Reshaping a nanobody against an ester cyclase

The starting design is a 118-residue nanobody with no reliably predicted position on its target, an ester cyclase from Chloroflexota. All structures and binding effects described here are calculated, and only experiments could confirm them. Residues are numbered sequentially along each chain, not by an antibody scheme.

Target: MNPEHNKAVVRRFYEALDANNADALAELVTADWENVDSALPPLRGPEGARALVASLKTAFPDYATTINLLVAEGDRVASYMTHTGTHTGPFSGLPATGKQATITASAIFTLRDGKISQNKVIFDAVGLFRQLGVIPA

Starting nanobody: EVQLQESGGGLVQAGGSLRLSCAASGSIPDFYYMGWYRQAPGKQREVVAVISRDERPKYVDSVKGRFTISRDNAKNTVYLQMNSLKPEDTAVYYCNVFLSIFSFHTEWGKGTLVTVSS

Co-folded model of the target and the binder:
Amino acid sequence: MNPEHNKAVVRRFYEALDANNADALAELVTADWENVDSALPPLRGPEGARALVASLKTAFPDYATTINLLVAEGDRVASYMTHTGTHTGPFSGLPATGKQATITASAIFTLRDGKISQNKVIFDAVGLFRQLGVIPA
Amino acid sequence: EVQLQESGGGLVQAGGSLRLSCAASGSIPDFYYMGWYRQAPGKQREVVAVISRDERPKYVDSVKGRFTISRDNAKNTVYLQMNSLKPEDTAVYYCNVFLSIFSFHTEWGKGTLVTVSS
């Protein structure tokens, strides 16, 4: 796949997340897809993709992504994002706080046959917890 | 399963002092953070202070200089020394614990009531 096609798949991934479209996200990933995140449990396959949408949109119904940068090299796409949301449901065991948060994240996507086979995600979990009032600023 | 037991609350006049204590018991993992939180009637629960396993404290601005958090790692116990208490400090105080800065897996205790009269 050419780099521009791979970037387009990654853009559709974030669009499906923001739109609460679990079926669209599930169709963008391989059967053996793995989402590896330093702060959250790993997710696998199309059902893991549906679970990702459900968990994020339950915690932050207004969850939204701004893509700041996409860089493609070979079968990989590196992305740098800003995420926003209002914490009105449970998140990683934390009950709703009612607070709005803005955080940055990065991810490396690996693609195979026009679908995403792996995400490796790092996000600003400390910044999130400070904004949600879990730890002092 | 971890159980949290807060104690040391009570009624005190403005300007007074109280010392809160909280012990964690049960199936106890190695906690990186221990902290104190409070909830006034009709308000959201808010952080007051946290302390790392290395005993480095952090406080919200409203309590800096008045409150001191400490911990005893051998007993899995966290303390809050509250001095120069104000009526706005009136709340139910809760402790909580978590395993790492990136994992938040805790159950709240019942809390201890602090009432500061004017």

Each round makes substitutions in the baseline, the best nanobody so far. CDR1, CDR2 and CDR3 are its binding loops.

Round 1 tries Y59I/F102V/F104L, and predicted affinity is about unchanged. Aromatic side chains in CDR2 and CDR3 become smaller aliphatic ones, but the pose stays too uncertain to interpret. The starting design remains the baseline.

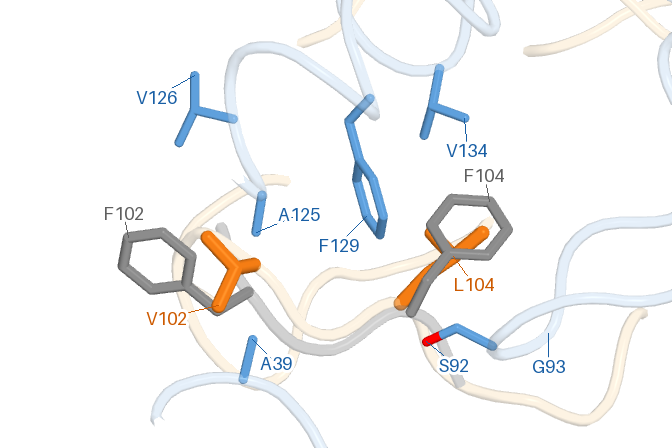
F102V and F104L near target A39, F129 and V134, with old side chains gray, new ones orange and target residues blue. Only one of the repeated predictions is pictured each time, with dashes for its possible hydrogen bonds; the text goes by what most predictions agree on, which may be fewer bonds.

In round 2, V50I/F104K is predicted to bind worse. It adds a little bulk to CDR2 and a positive charge to CDR3. Without a dependable pose, contacts cannot explain the decline.

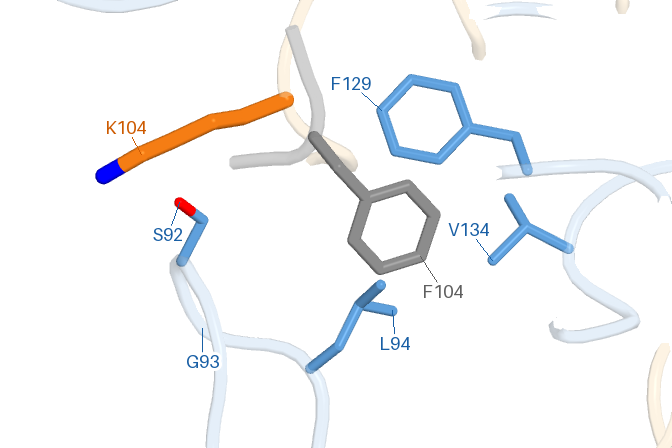
F104K with target L94, F129 and V134.

Round 3 puts F102P/F104I/T106F into CDR3, and predicted affinity increases. A defined pose emerges. Nanobody I104 rests against target A39, F123 and F129, while nanobody F106 lies on target G93, L94, F129 and V134 and shares a backbone hydrogen bond with S92. The proline only grazes target S38. Covering this nonpolar patch plausibly helps, though no substitution can be credited alone. All three enter the baseline.

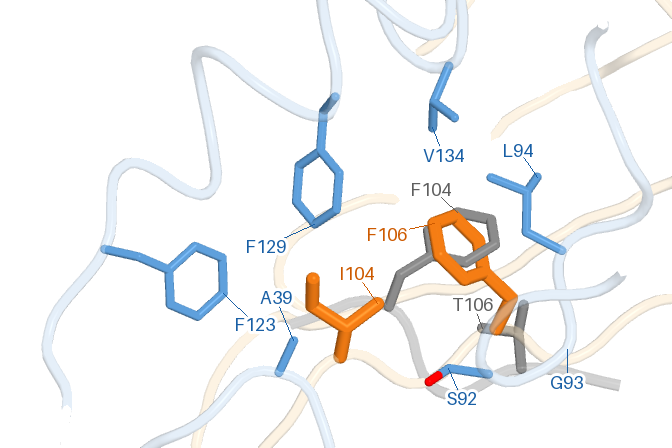
F104I and T106F with target A39, L94, F123 and F129, the old nanobody overlaid on the new pose.

V50Q/F98M/I104T, in round 4, ranks lower. The glutamine in CDR2 still meets target P136, but the methionine in CDR3 keeps target I135 and loses V134. The threonine forms backbone hydrogen bonds with target A39 and S92, yet gives up packing against A39 and F123. The lost nonpolar contact may outweigh the new bonds.

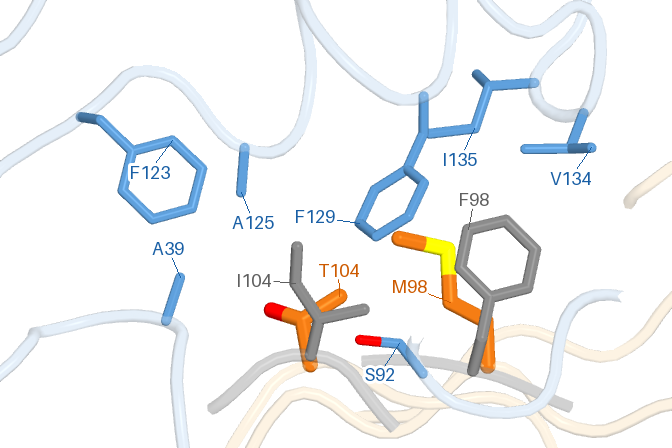
I104T and F98M with target A39, F123, F129 and I135.

Round 5 introduces R53G/K58E/S103G, which is computed to be favorable. In CDR2, K58 sits near target R130, where the positive charges should repel. Glutamate forms a salt bridge there and preserves contact with target P136. Nanobody position 53 has no stable partner before or after, and glycine at 103 loosens contact with target L40 and P41. The charge reversal is the likeliest explanation, although it is not tested alone. This becomes the baseline.

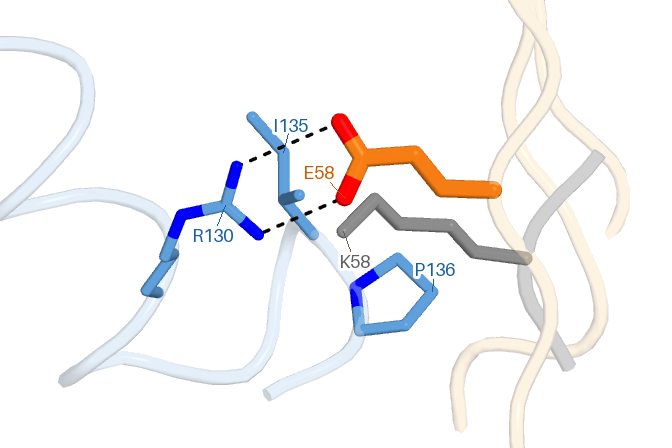
K58E with target R130, I135 and P136.

With Y59F/L99E/F106H in round 6, predicted affinity decreases. Nanobody positions 59 and 99 have little target contact to lose. At 106, the more polar histidine gives up the hydrophobic packing and the bond to target S92. The pose shifts, and nanobody I104 loses its baseline contacts with target A39 and F91.

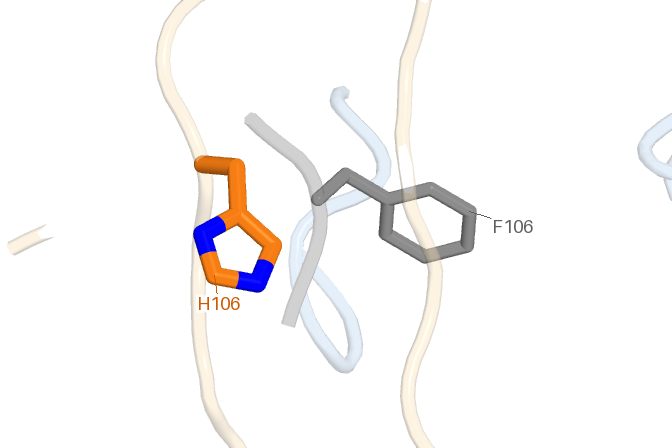
F106H, with the old nanobody overlaid on the new pose.

Round 7, E58W/G103I/F106M, is predicted to bind far worse. The nanobody can no longer be placed reliably. Removing the acidic partner of target R130, a flexible glycine and a well-packed ring could each contribute.

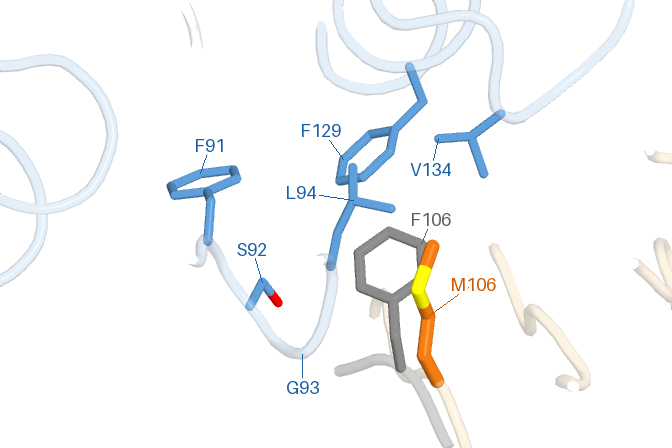
F106M with target F91, L94 and F129.

H105Y/F106I ranks about level with the baseline in round 8. Nanobody position 105 still just brushes target S92. The isoleucine loses the bond to target S92 but retains L94 and F129, while Y33 in CDR1 gains target I135. A ring at 106 therefore seems dispensable in this combination. The baseline stays as it is.

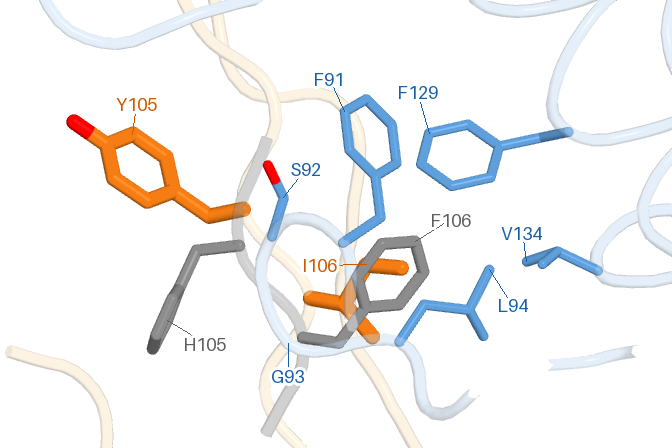
F106I and H105Y with target S92, L94 and F129.

Round 9 tests P102I/I104P/F106L, which is computed to be unfavorable. The new isoleucine gains packing against target A39 and L40. However, proline at 104, lacking an amide hydrogen, loses the baseline's backbone bonds to target A39 and S92, and the leucine merely skims S92. Hydrophobic character alone appears insufficient here.

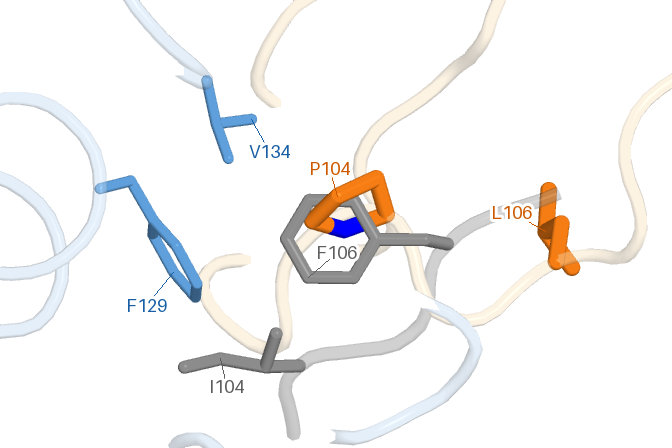
I104P and F106L with target F129 and V134, the old nanobody overlaid on the new pose.

In round 10, E58D/L99I/H105K lowers predicted affinity. Aspartate retains the negative charge and the contact with target P136, but loses the salt bridge to R130, probably because it is one carbon shorter. The other two positions have little target contact either way.

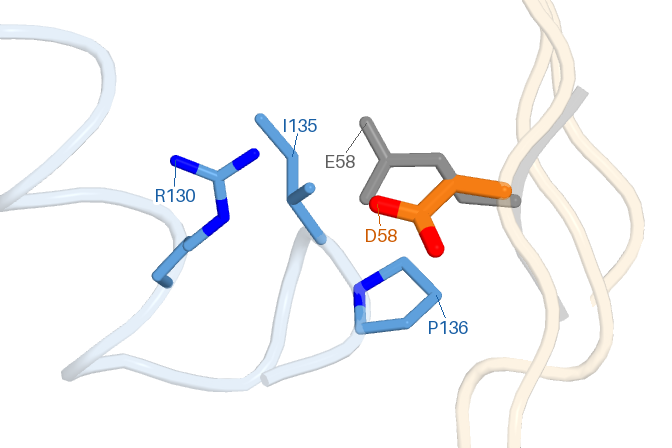
E58D with target R130, I135 and P136.

Round 11 brings F98N/G103A/I104S and ranks lower. Asparagine gives up the ring's packing against target F129, V134 and I135. Serine keeps the backbone bond to target A39 but loses F91 and F129. Gains elsewhere, including the alanine's contact with target P41, apparently cannot offset putting small polar groups against this oily surface.

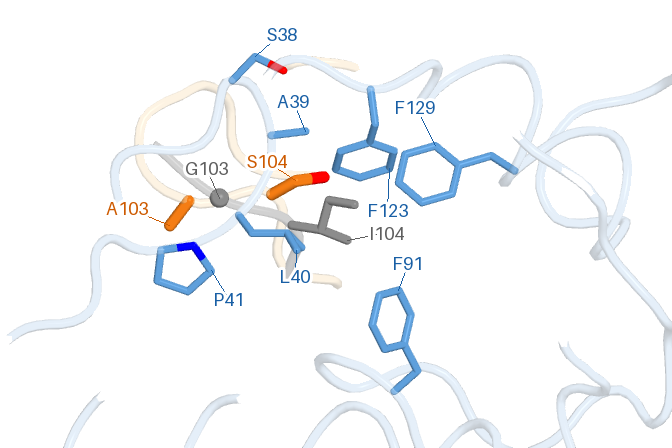
I104S and G103A with target A39, P41, F91 and F129.

Y59I/P102F/F106H follows in round 12, and predicted affinity decreases sharply. No trustworthy pose remains. Histidine again replaces the well-packed nanobody F106, and losing the proline may loosen CDR3, but these effects cannot be separated.

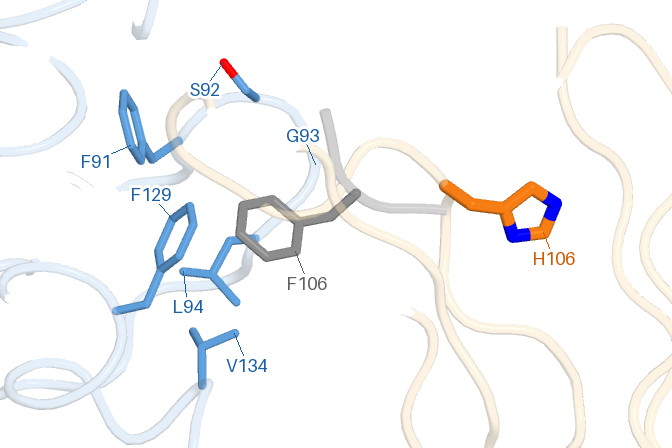
F106H with target F91, L94 and F129, the variant overlaid on the earlier pose.

Round 13, Y59F/I104L/F106D, is predicted to bind worse. The pose moves, and the leucine rests on target V134 instead of A39, F91 and F129, without the earlier backbone bonds. The aspartate hardly reaches target G93, consistent with the cost of burying a charge among nonpolar residues.

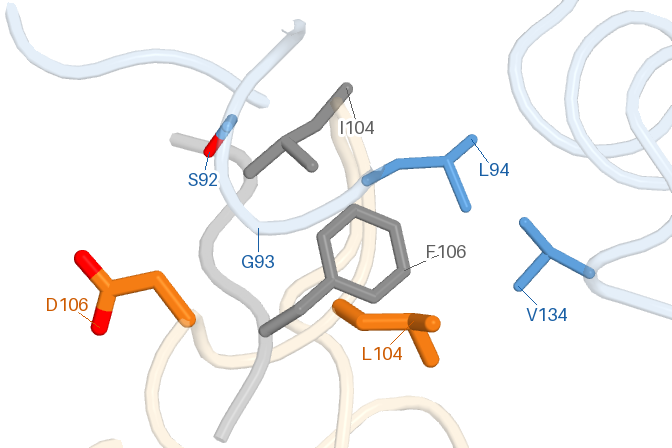
I104L and F106D with target G93, L94 and V134, the old nanobody overlaid on the new pose.

In round 14, F98I/H105R is predicted to bind far better. The isoleucine keeps target F129 while releasing V134 and I135, and the arginine, like histidine before it, only grazes target S92. The new contacts arise in CDR1, where Y32 meets target A125, and both Y32 and Y33 reach target F129. A smaller hydrophobic residue at 98 may make room for these tyrosines, although methionine and asparagine did not bring them onto F129 in their combinations, and the arginine may also contribute. Both substitutions join the baseline.

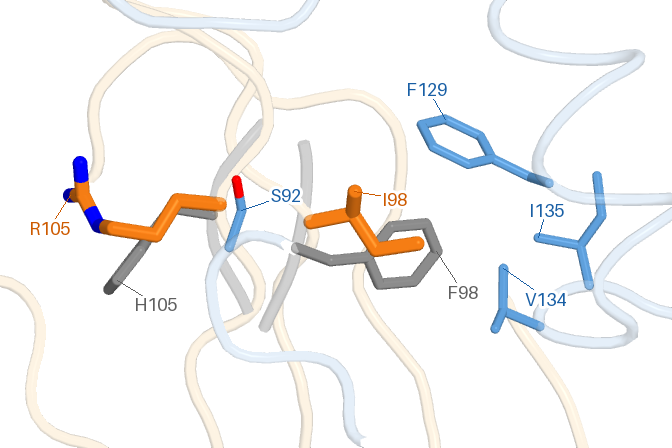
F98I and H105R with target S92, F129, V134 and I135.

Round 15 applies G103P/R105L/F106L and ranks far lower. CDR3 seems to slip by one residue. The proline now meets target A39, A125 and F129, while leucine at 105 takes over target S92, L94 and V134, leaving nanobody position 106 without a stable partner. Both CDR1 tyrosines lose target F129.

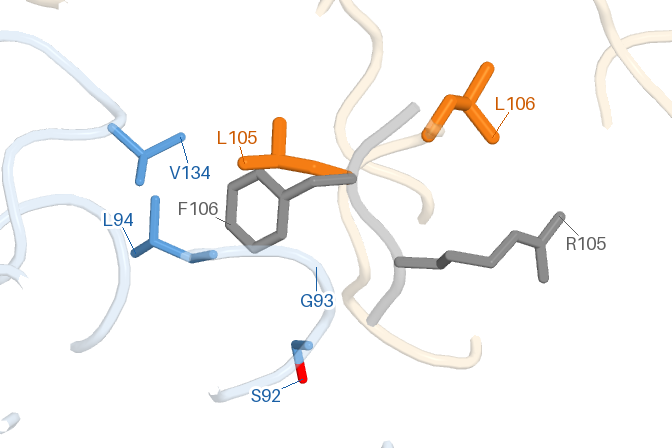
F106L and R105L with target S92, L94 and V134, the old nanobody overlaid on the new pose.

Y32L/Y33I/I104T, in round 16, is computed to be strongly unfavorable. The aliphatic replacements in CDR1 lose the tyrosines' packing against target A125, F129 and I135. The threonine keeps the backbone bond to target A39 but loses F91 and F123. Either loss of coverage could drive the decline.

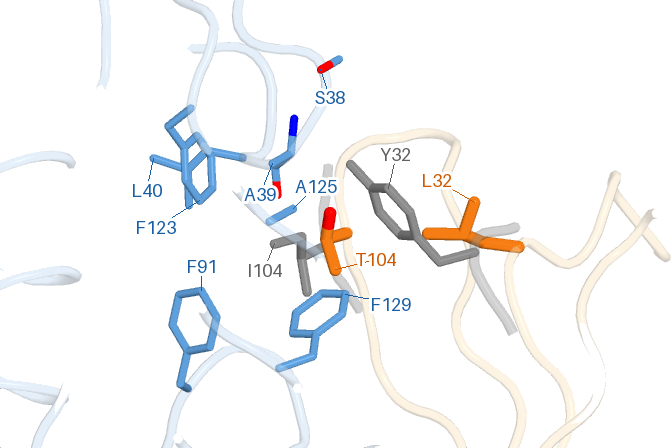
I104T and Y32L with target A39, F91, A125 and F129.

The best design comes from round 14 and carries R53G/K58E/F98I/F102P/S103G/F104I/H105R/T106F. It has a confidently modelled interface and is predicted to bind far better than the start.

Final nanobody: EVQLQESGGGLVQAGGSLRLSCAASGSIPDFYYMGWYRQAPGKQREVVAVISGDERPEYVDSVKGRFTISRDNAKNTVYLQMNSLKPEDTAVYYCNVILSIPGIRFEWGKGTLVTVSS

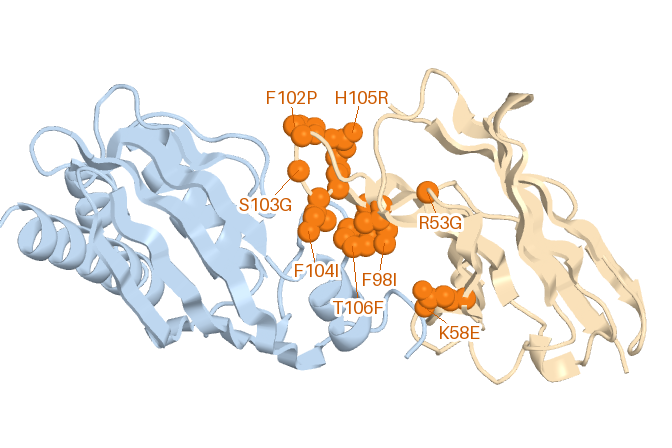
The whole final complex, with the target pale blue, the nanobody pale orange and side chains that differ from the start as orange spheres.

The predictions favor a binder that covers the hydrophobic surface around target F129 with closely fitting side chains. Isoleucine at 104 and phenylalanine at 106 anchor CDR3 there, supported by backbone bonds to target A39 and S92. Isoleucine at 98 and tyrosines at 32 and 33 complete the cluster. Nanobody Y37, V47, V50 and V60 cradle the target stretch from V134 to P136, and position 58 is best served by glutamate, which is long enough to pair with target R130. Nanobody P102, G103 and R105 belong to the favored loop, but their modest contacts leave their roles less clear.

Because the substitutions come in groups, these preferences are inferences. The predictions argue against polar or charged residues at 104 and 106, a shorter acid at 58, removing the CDR1 rings, and proline at 103 or 104. Even nonpolar replacements often lose contacts, so shape and backbone alignment appear to matter alongside hydrophobicity.